The target is an mRNA interferase from an Actinomycetota bacterium.

Target sequence: MTRYGAARPARPDKVERGQIWIVDFEPVLGKEMNKERPALVLSYDILNSSGWRLATVIPFSTKRMEGNELRLEVRPPLGGLRETSFAVCDYLRTISQARLMSYLGRLPAGLISEIGERVRISLEI

Starting nanobody (both chains are numbered sequentially): DVQLQESGGGLVQAGGSLRLSCAASGSILKFYVSGWWRQAPGKEREFVARITSNGDTDLADSVKGRFTISIDSAENTLALQMNRLKPEDTAVYYCFARDDDKYWGQGTQVTVSS

This is the structural model for those sequences.
């Protein structure tokens, strides 16, 4: 199997905080983020390893939203992303791990922290 | 602008095989997901198969074990190998590819005679 611009990372045995996956967000309602797109696993590993097979994720979009401080730019190849993308930190979603299609890579810890801070802001915690 | 073109459809007897191909105007691997849907006469369009750029696949239950989806990066094509075809597989087959946007081909007819 060949891939654009980089070697394909091995699929991990388990879902962990900091991993970026291609995620199937369908079906959706209203203004929810839809489509298959990259997302960061932000939930901590106690949740990720539970028998419930859940994860809380932050989706990425390629669309820039000027004035929206809750979007964090991430440039390739960080996290295995293939084009400049924005973490949409106020669109966090707890999903079934069954929605995780392919592993792309792991985001550096500093960027995970910046995303986490934006989530705290969006939730006033 | 992305353009997708299907080929390889046609008439085949039940039990036979066909290989569908989908050529992209740009690199097929730039899309996180690509795949195939089909629409039989009088029915809703239905999912057949999808593949991620990293090679992970998902197939509809009705085609598992008979169909294989793959990307040939050297040929820059998405392929659907269809084996042990049944009359129920008769449909127009559509290639798709997806990033933030979704792109469709024009469709190719597959007809399976008994």
């Amino acid at each position: 199997m060949t891939r654009y611009g980089a070697a394909r990372p091995a699929r991990p045995d388990k879902v962990e905080r900091g991993q970026i996956w291609i995620v199937d967000f369908e079906p959706v309602l209203g203004k929810e983020m839809n489509k298959e797109r990259p997302a960061l696993v932000l939930s901590y590993d106690i949740l990720n390893s539970s028998g419930w097979r859940l994860a809380t994720v932050i989706p990425f979009s390629t669309k820039r939203m000027e004035g929206n401080e809750l979007r964090l730019e991430v440039r390739p190849p960080l996290g295995g992303l293939r084009e400049t993308s924005f973490a949409v930190c106020d669109y966090l979603r707890t999903i079934s791990q069954a929605r995780l299609m392919s592993y792309l890579g792991r985001l550096p810890a500093g960027l995970i922290s910046e995303i986490g801070e934006r989530v705290r802001i969006s939730l006033e915690i | 602008d992305v353009q997708l073109q299907e080929s390889g459809g046609g008439l085949v007897q039940a039990g036979g095989s066909l290989r569908l191909s989908c050529a992209a105007s740009g690199s097929i691997l730039k899309f996180y997901v690509s795949g195939w849907w089909r629409q039989a006469p009088g029915k809703e369009r239905e999912f057949v198969a999808r593949i991620t750029s990293n090679g992970d696949t998902d197939l509809a239950d009705s085609v598992k074990g008979r169909f294989t989806i793959s990307i040939d990066s050297a040929e820059n094509t998405l392929a659907l190998q269809m084996n042990r075809l049944k009359p129920e597989d008769t449909a127009v087959y559509y290639c798709f590819a997806r990033d933030d946007d979704k792109y469709w081909g024009q469709g190719t007819q597959v007809t399976v005679s008994s």

All structures and binding effects here are computed estimates that only experiments could confirm.

Round 1. The binder's V33, in CDR1, rests against the target's E36. How does V33I compare with the starting design?

Result: It ranks lower, and the model cannot place it reliably on the target. Isoleucine adds only a methylene group, so space here may be tight. The starting sequence remains the working design.

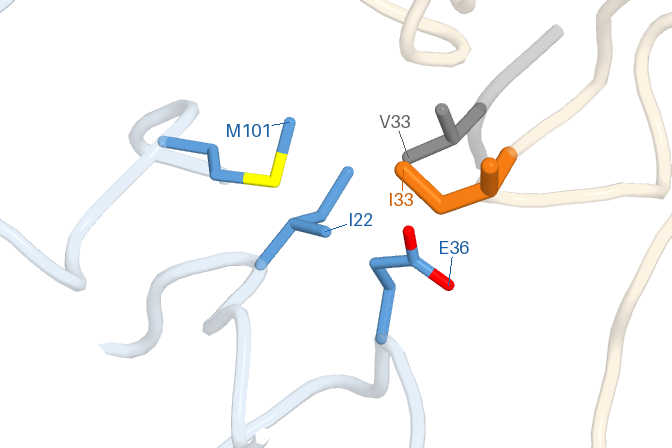
V33I near the target's I22, E36 and M101, with the old side chain gray, the new one orange and target residues blue. Here and below, any dashes link polar atoms that lie close in one sampled model; the text counts only contacts that most of the models share.

Round 2. The binder's Y32 lies against the target's I22, P38, R82 and L104 and hydrogen-bonds to the R82 backbone. S53 hydrogen-bonds to target R82, and R98 contacts target K35 and forms a salt bridge with E36. What does Y32F/S53T/R98Y do?

Result: The variant is less likely to bind, by the model, and its position is uncertain. Losing the hydroxyl at 32 or the charge at 98 could matter, but the three swaps cannot be judged separately.

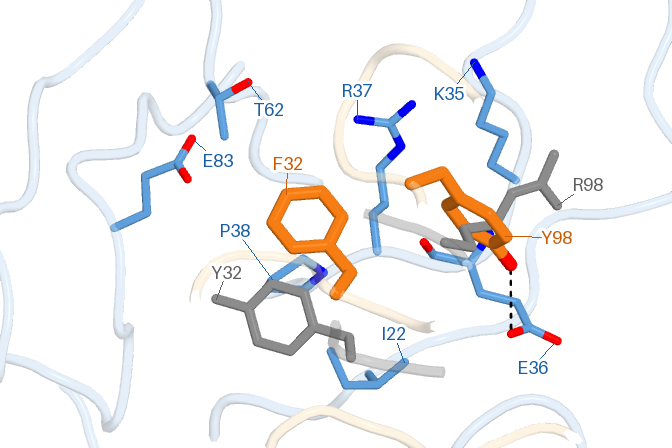
Y32F and R98Y among target residues including I22, K35, E36 and P38.

Round 3. In CDR2, the binder's T52 sits against the target's I22, M101 and S102 and hydrogen-bonds to S102. What happens with T52D?

Result: The swap is expected to reduce affinity, and no dependable complex emerges. Burying a carboxylate beside isoleucine and methionine is probably costly.

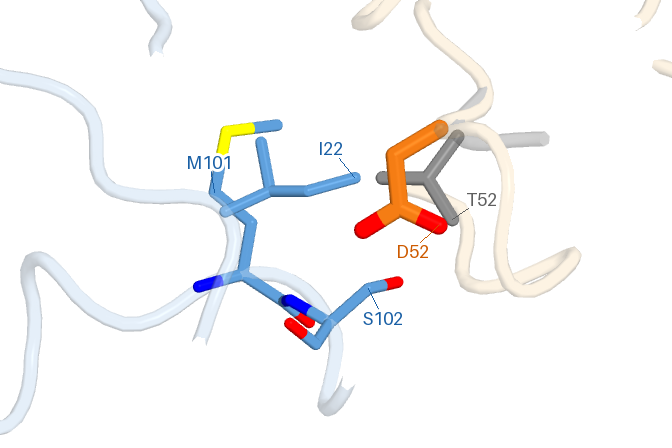
T52D laid onto the earlier design's pose, beside the target's I22, M101 and S102.

Round 4. The binder's D100, in CDR3, forms a salt bridge with the target's R37 and hydrogen-bonds to T62 and, through its backbone, to K35. Y32 touches the target's I22 patch and R98 pairs with its E36. How does Y32K/R98E/D100Y fare?

Result: It ranks lower, with no trustworthy binding mode. Any of the swaps could contribute: lysine brings charge to a partly nonpolar patch, glutamate faces the target's acidic E36, and tyrosine cannot keep the salt bridge to R37.

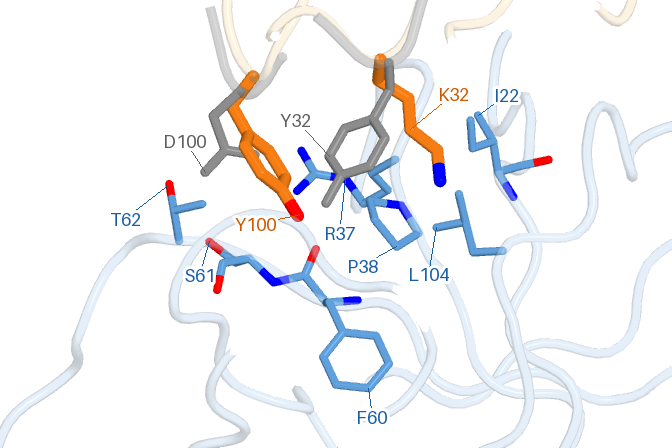
D100Y and Y32K laid onto the earlier design's pose, near target residues including I22, R37, P38 and T62.

Round 5. What does D100S do alone, replacing the binder aspartate that engages the target's K35, R37 and T62?

Result: This swap is expected to reduce affinity, and the model finds no convincing placement. Serine can hydrogen-bond but is shorter and neutral, which suggests that the carboxylate facing target R37 matters.

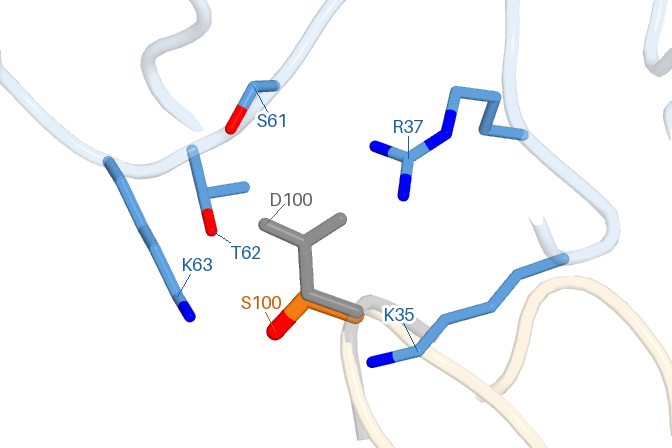
D100S laid onto the earlier design's pose, with the target's K35, R37, S61, T62 and K63.

Round 6. The binder's N54 lies against the target's R8, bonding to it through its backbone, and also hydrogen-bonds to R82 and the Y103 backbone. What is the effect of N54D?

Result: The variant ranks lower and has no well-defined docking position, although nearby arginines might seem to welcome an acid. Aspartate may lose the bond to the target's Y103 backbone, for lack of an amide donor, without adding packing to compensate.

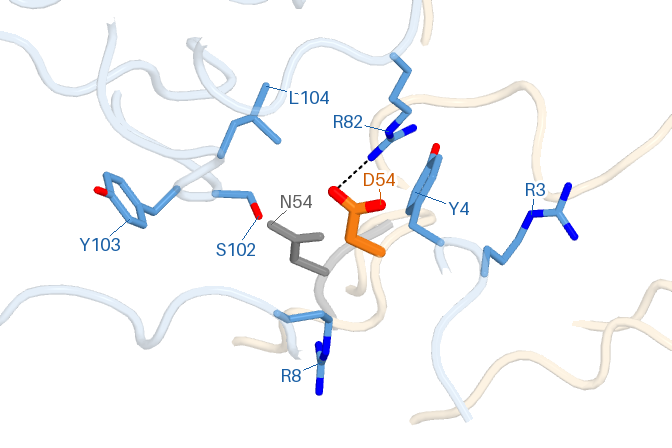
N54D among target residues including R8, R82, S102 and Y103.

Round 7. The binder's G55 only grazes the target's R8, while Y32 covers the I22 and P38 patch and D100 pairs with R37. What follows from Y32D/G55A/D100S?

Result: By the model, binding is less likely, and the complex is again uncertain. D100S was unfavorable by itself, so little can be concluded about the other two swaps. The working design is still the starting sequence.

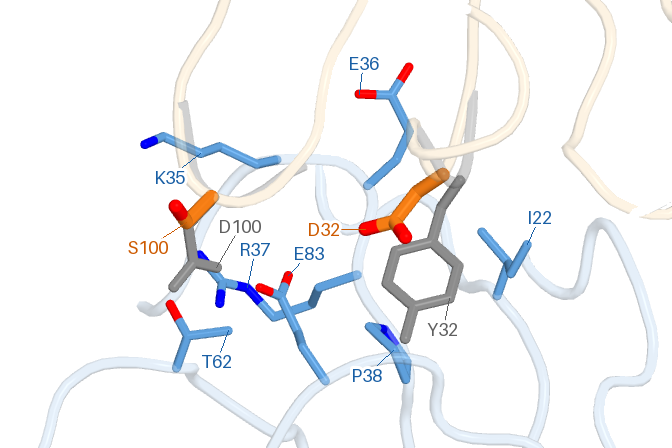
D100S and Y32D laid onto the earlier design's pose, near target residues including I22, R37, P38 and T62.

Round 8. The binder's R98 runs alongside the target's K35 and E36, forming a salt bridge with E36. How does R98H compare?

Result: It is expected to enhance affinity and enters the working design. H98 still touches both target residues, with a hydrogen bond to E36 replacing the salt bridge. A compact, mostly neutral ring may satisfy E36 without putting positive charge beside K35.

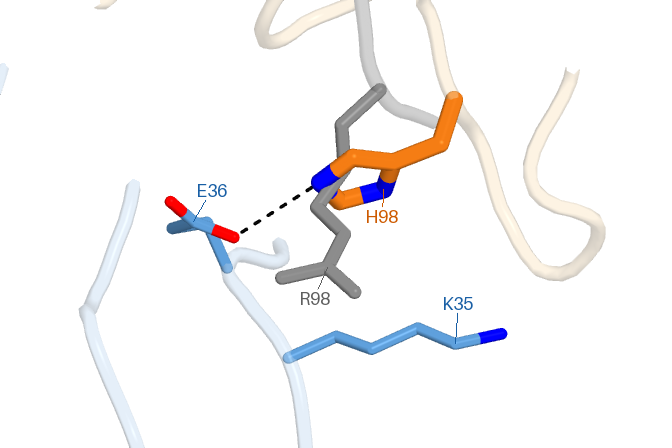
R98H beside the target's K35 and E36.

Round 9. The binder's K102, in CDR3, makes only glancing contact with the target's K35. What does K102E change?

Result: The variant ranks higher and becomes the working design. E102 settles against target K35, while binder Y32 shifts from the target's I22 toward R37. No new salt bridge appears, so relief of repulsion between the lysines is a plausible reason.

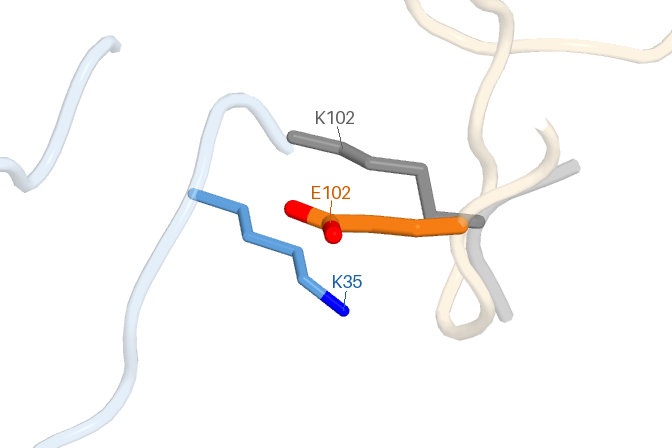
K102E next to the target's K35.

Round 10. The binder's I51, in CDR2, has no consistent contact with the target. What happens with I51W?

Result: It is expected to reduce affinity. W51 makes no lasting contact either, and binder Y32 gains one with target T62. However, binder R50 loses its salt bridge to target D24, T52 its hydrogen bond to S102, and N54 its backbone bond to R8. The bulky ring probably displaces the loop.

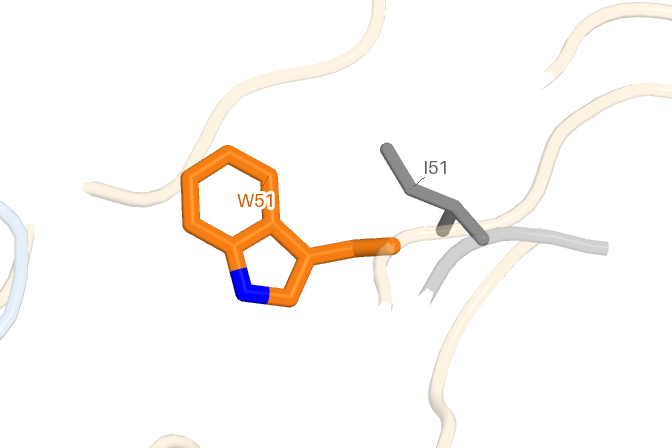
I51W, with no target residue close enough to draw.

Round 11. The binder's F31, in CDR1, also lacks a lasting target contact. How does F31L fare?

Result: It ranks about level with the working design and is not kept. L31 likewise stays clear of the target, and binder D100 loses its packing against target T62 at no evident cost. The aromatic ring seems dispensable here.

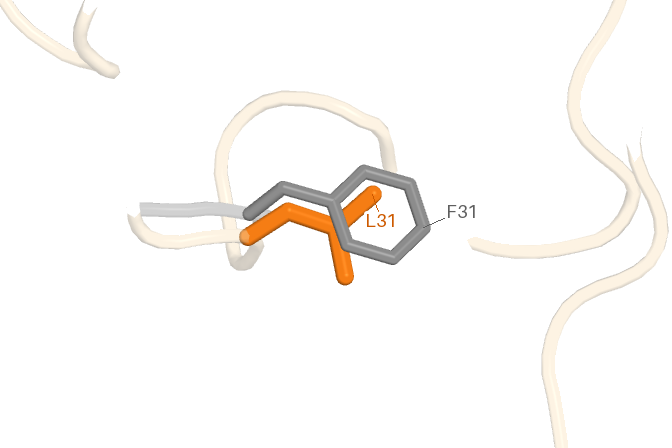
F31L, with no target residue within drawing range.

Round 12. In the working design, N54 contacts the target's R8, with a backbone bond to it, and hydrogen-bonds to the Y103 backbone. What does N54F do?

Result: Predicted affinity is essentially unchanged, so N54 stays. F54 keeps the backbone bond to target R8 and lies against R8, R82, S102 and L104. This broader packing may make up for the lost Y103 bond, something aspartate could not offer.

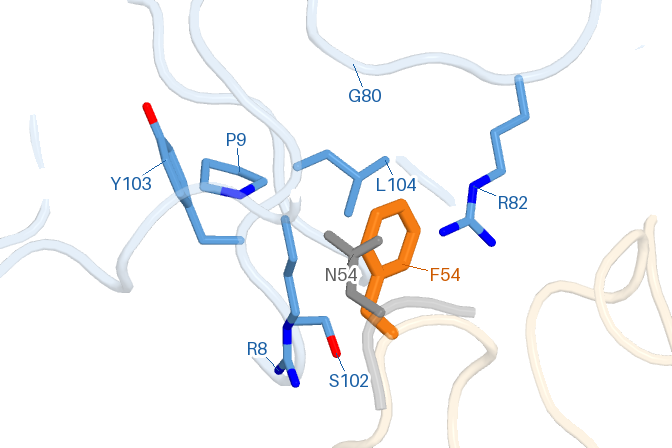
N54F among target residues including R8, R82, S102 and L104.

Round 13. The binder's Y32 now touches the target's E36, R37 and P38. T52 contacts target M101 and bonds to S102, and N54 bonds to R8 and Y103. What is the effect of Y32P/T52P/N54G?

Result: The variant ranks far lower, and the model cannot settle on a complex. Prolines restrict the backbone, glycine loosens it, and three contacting side chains are replaced at once. Loop shape and contacts may both suffer, though no single swap can be blamed.

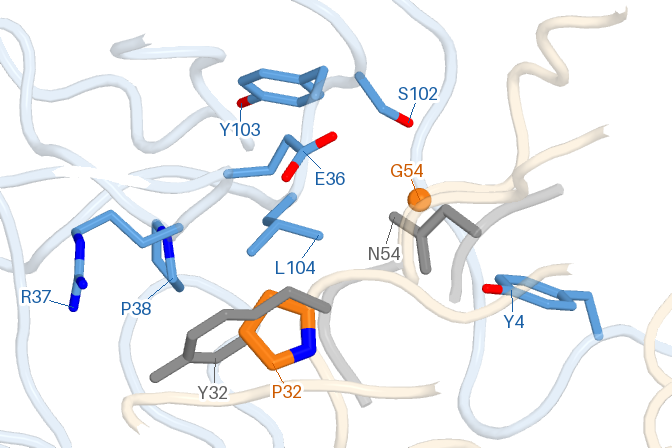
N54G and Y32P near target residues including E36, R37, P38 and Y103.

Round 14. The binder's D99 sits close to the target's E83, another negative charge. How does D99Y compare?

Result: It is about as likely to bind, by the model, and is not carried forward. Y99 meets the target's R37, P38 and T62 and hydrogen-bonds to S85. Binder Y32 trades target R37 for I22 and R82, and binder D56 loses its packing against target S102. The gains and losses may simply cancel.

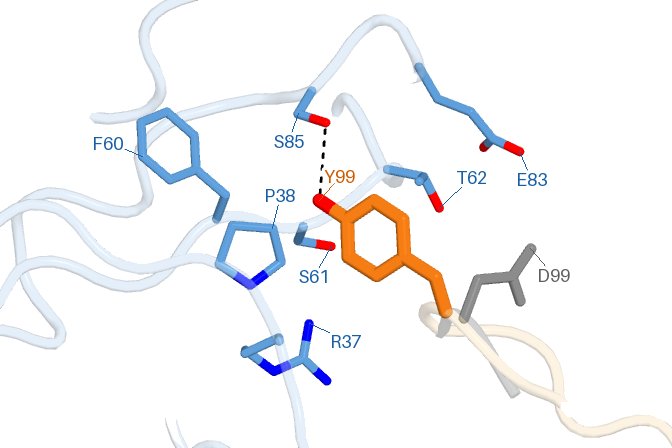
D99Y among target residues including R37, P38, T62, E83 and S85.

Round 15. The binder's T52 touches the target's M101 and hydrogen-bonds to S102. What happens with T52I?

Result: The swap is expected to reduce affinity. I52 contacts target I22 and S102 but has no hydroxyl to bond with. Although binder Y32 gains target T62, binder V33 loses E36, and R50 loses D24 and M101. Together with T52D, this suggests the site prefers something small, polar and uncharged.

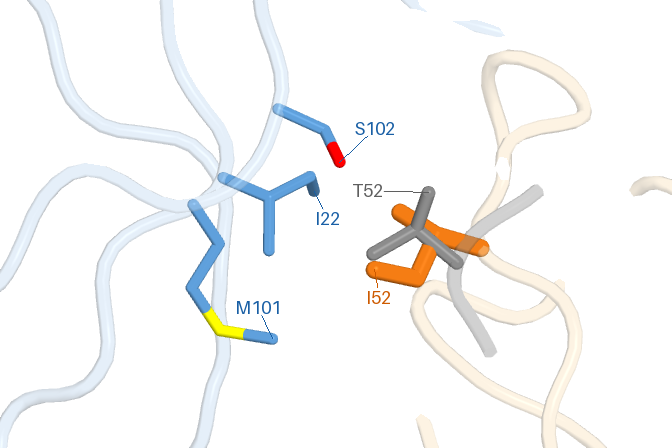
T52I beside the target's I22, M101 and S102.

Round 16. The binder's Y32 lies against the target's E36, R37 and P38, S53 only brushes I22 and R82, and D101 forms a salt bridge with K63. What does Y32W/S53Y/D101E do?

Result: It is expected to enhance affinity greatly, and all three swaps join the working design. W32 covers the target's R37, P38 and T62. Y53 spreads over I22, R82 and L104 and hydrogen-bonds to the G80 backbone, while E101 keeps the K63 salt bridge. Binder D100 and E102 give up some contact around target K35 and T62. The aromatic rings probably cover the surface more fully, but this round cannot divide the credit.

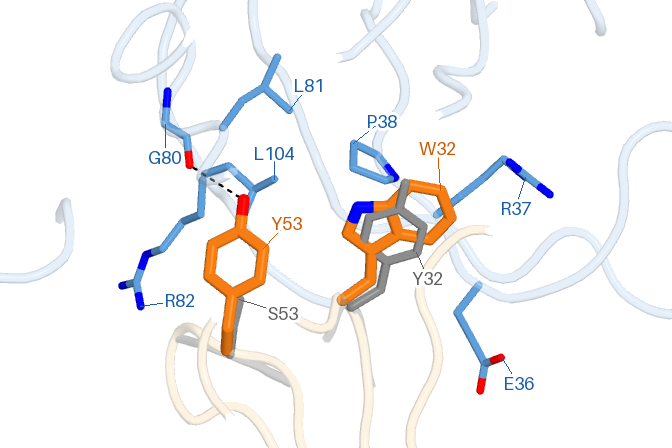
Y32W and S53Y with target residues including R37, P38, G80, R82 and L104.

Round 17. The binder's I51 still makes no regular contact with the target. How does I51W fare alongside W32 and Y53?

Result: It ranks much lower. W51 stays off the target, while binder R50 loses the D24 salt bridge and its packing against E36, and T52 loses its bond to target S102. New contacts from binder Y53 to target R82 and from E102 to K35 do not compensate. The same bonds broke in round 10, supporting an indirect effect on CDR2.

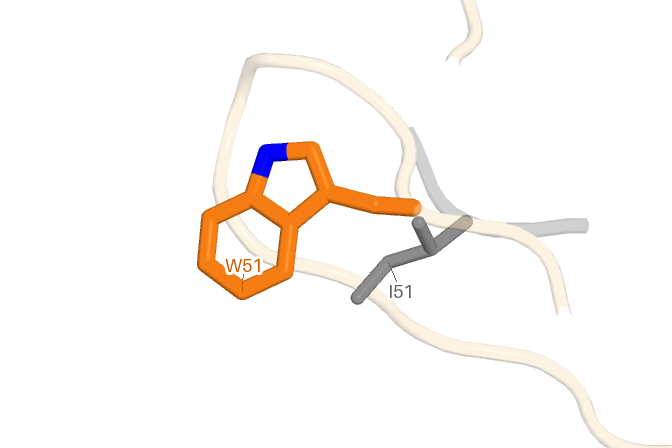
I51W, with no target residue near enough to show.

Round 18. The binder's I51 remains away from the target, T52 contacts the target's I22 and bonds to S102, and E101 pairs with K63. What follows from I51W/T52M/E101D?

Result: The model finds this variant less likely to bind. M52 touches target I22, M101 and S102 without the hydrogen bond, and D101 keeps the K63 salt bridge. Binder W32, Y53 and N54 gain contacts, but R50 again loses target D24 and V33 loses E36. The drop is smaller than with I51W alone, so the other swaps may partly offset it.

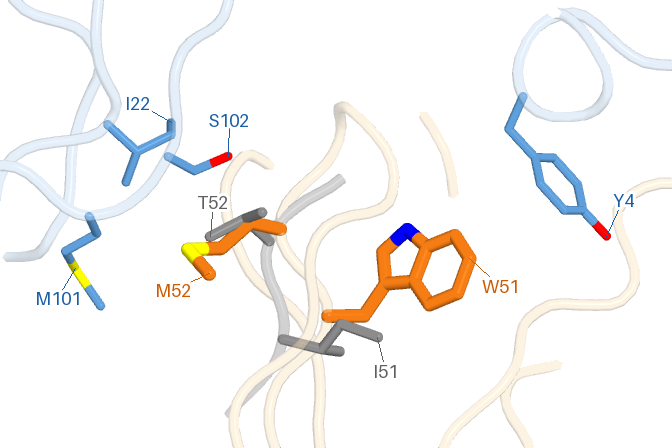
T52M and I51W near the target's Y4, I22, M101 and S102.

Round 19. The binder's Y53 lies across the target's I22, R82 and L104 and bonds to the G80 backbone. What is the effect of Y53T?

Result: It is expected to reduce affinity. T53 makes only a hydrogen bond to target R82, giving up the packing and the G80 bond. This suggests that the tyrosine contributed to the gain in round 16.

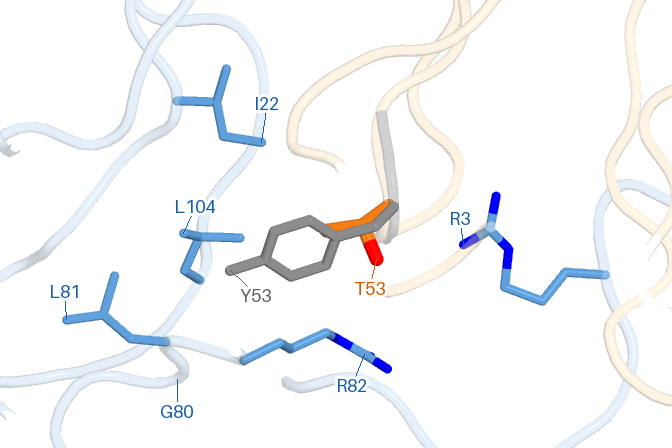
Y53T among target residues including I22, G80, R82 and L104.

The best design overall comes from round 16 and carries Y32W/S53Y/R98H/D101E/K102E. It ranks far above the start, and its interface is predicted with confidence.

Final nanobody: DVQLQESGGGLVQAGGSLRLSCAASGSILKFWVSGWWRQAPGKEREFVARITYNGDTDLADSVKGRFTISIDSAENTLALQMNRLKPEDTAVYYCFAHDDEEYWGQGTQVTVSS

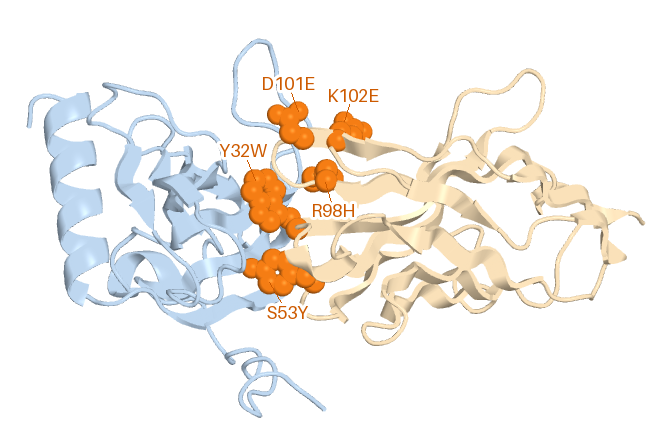
The whole final complex, with the target pale blue, the binder pale orange and side chains that differ from the start shown as orange spheres.

In CDR1 and CDR2, the predictions favor a tyrosine at binder position 53, covering the target's I22, R82 and L104. The best design pairs it with tryptophan at 32 over target R37 and P38, though that swap was never tested alone. Binder position 52 suits a small hydroxyl side chain that bonds to target S102, while 54 accepts asparagine or phenylalanine. Binder R50 bridges to target D24 and E36, D56 to R8, and K30 to E83, but none of these three was varied.

In CDR3, the predictions favor histidine at binder position 98 beside target K35 and E36, aspartate at 100 facing R37, and glutamate over lysine at 102. Either acid at 101 reaches target K63. Binder positions 31 and 99 tolerate the swaps tried.

The model argues against extra bulk at binder positions 33 and 51, even though 51 does not touch the target. It also disfavors aspartate at 52 or 54, a larger nonpolar residue at 52, shrinking 53 to threonine, and removing the acid at 100.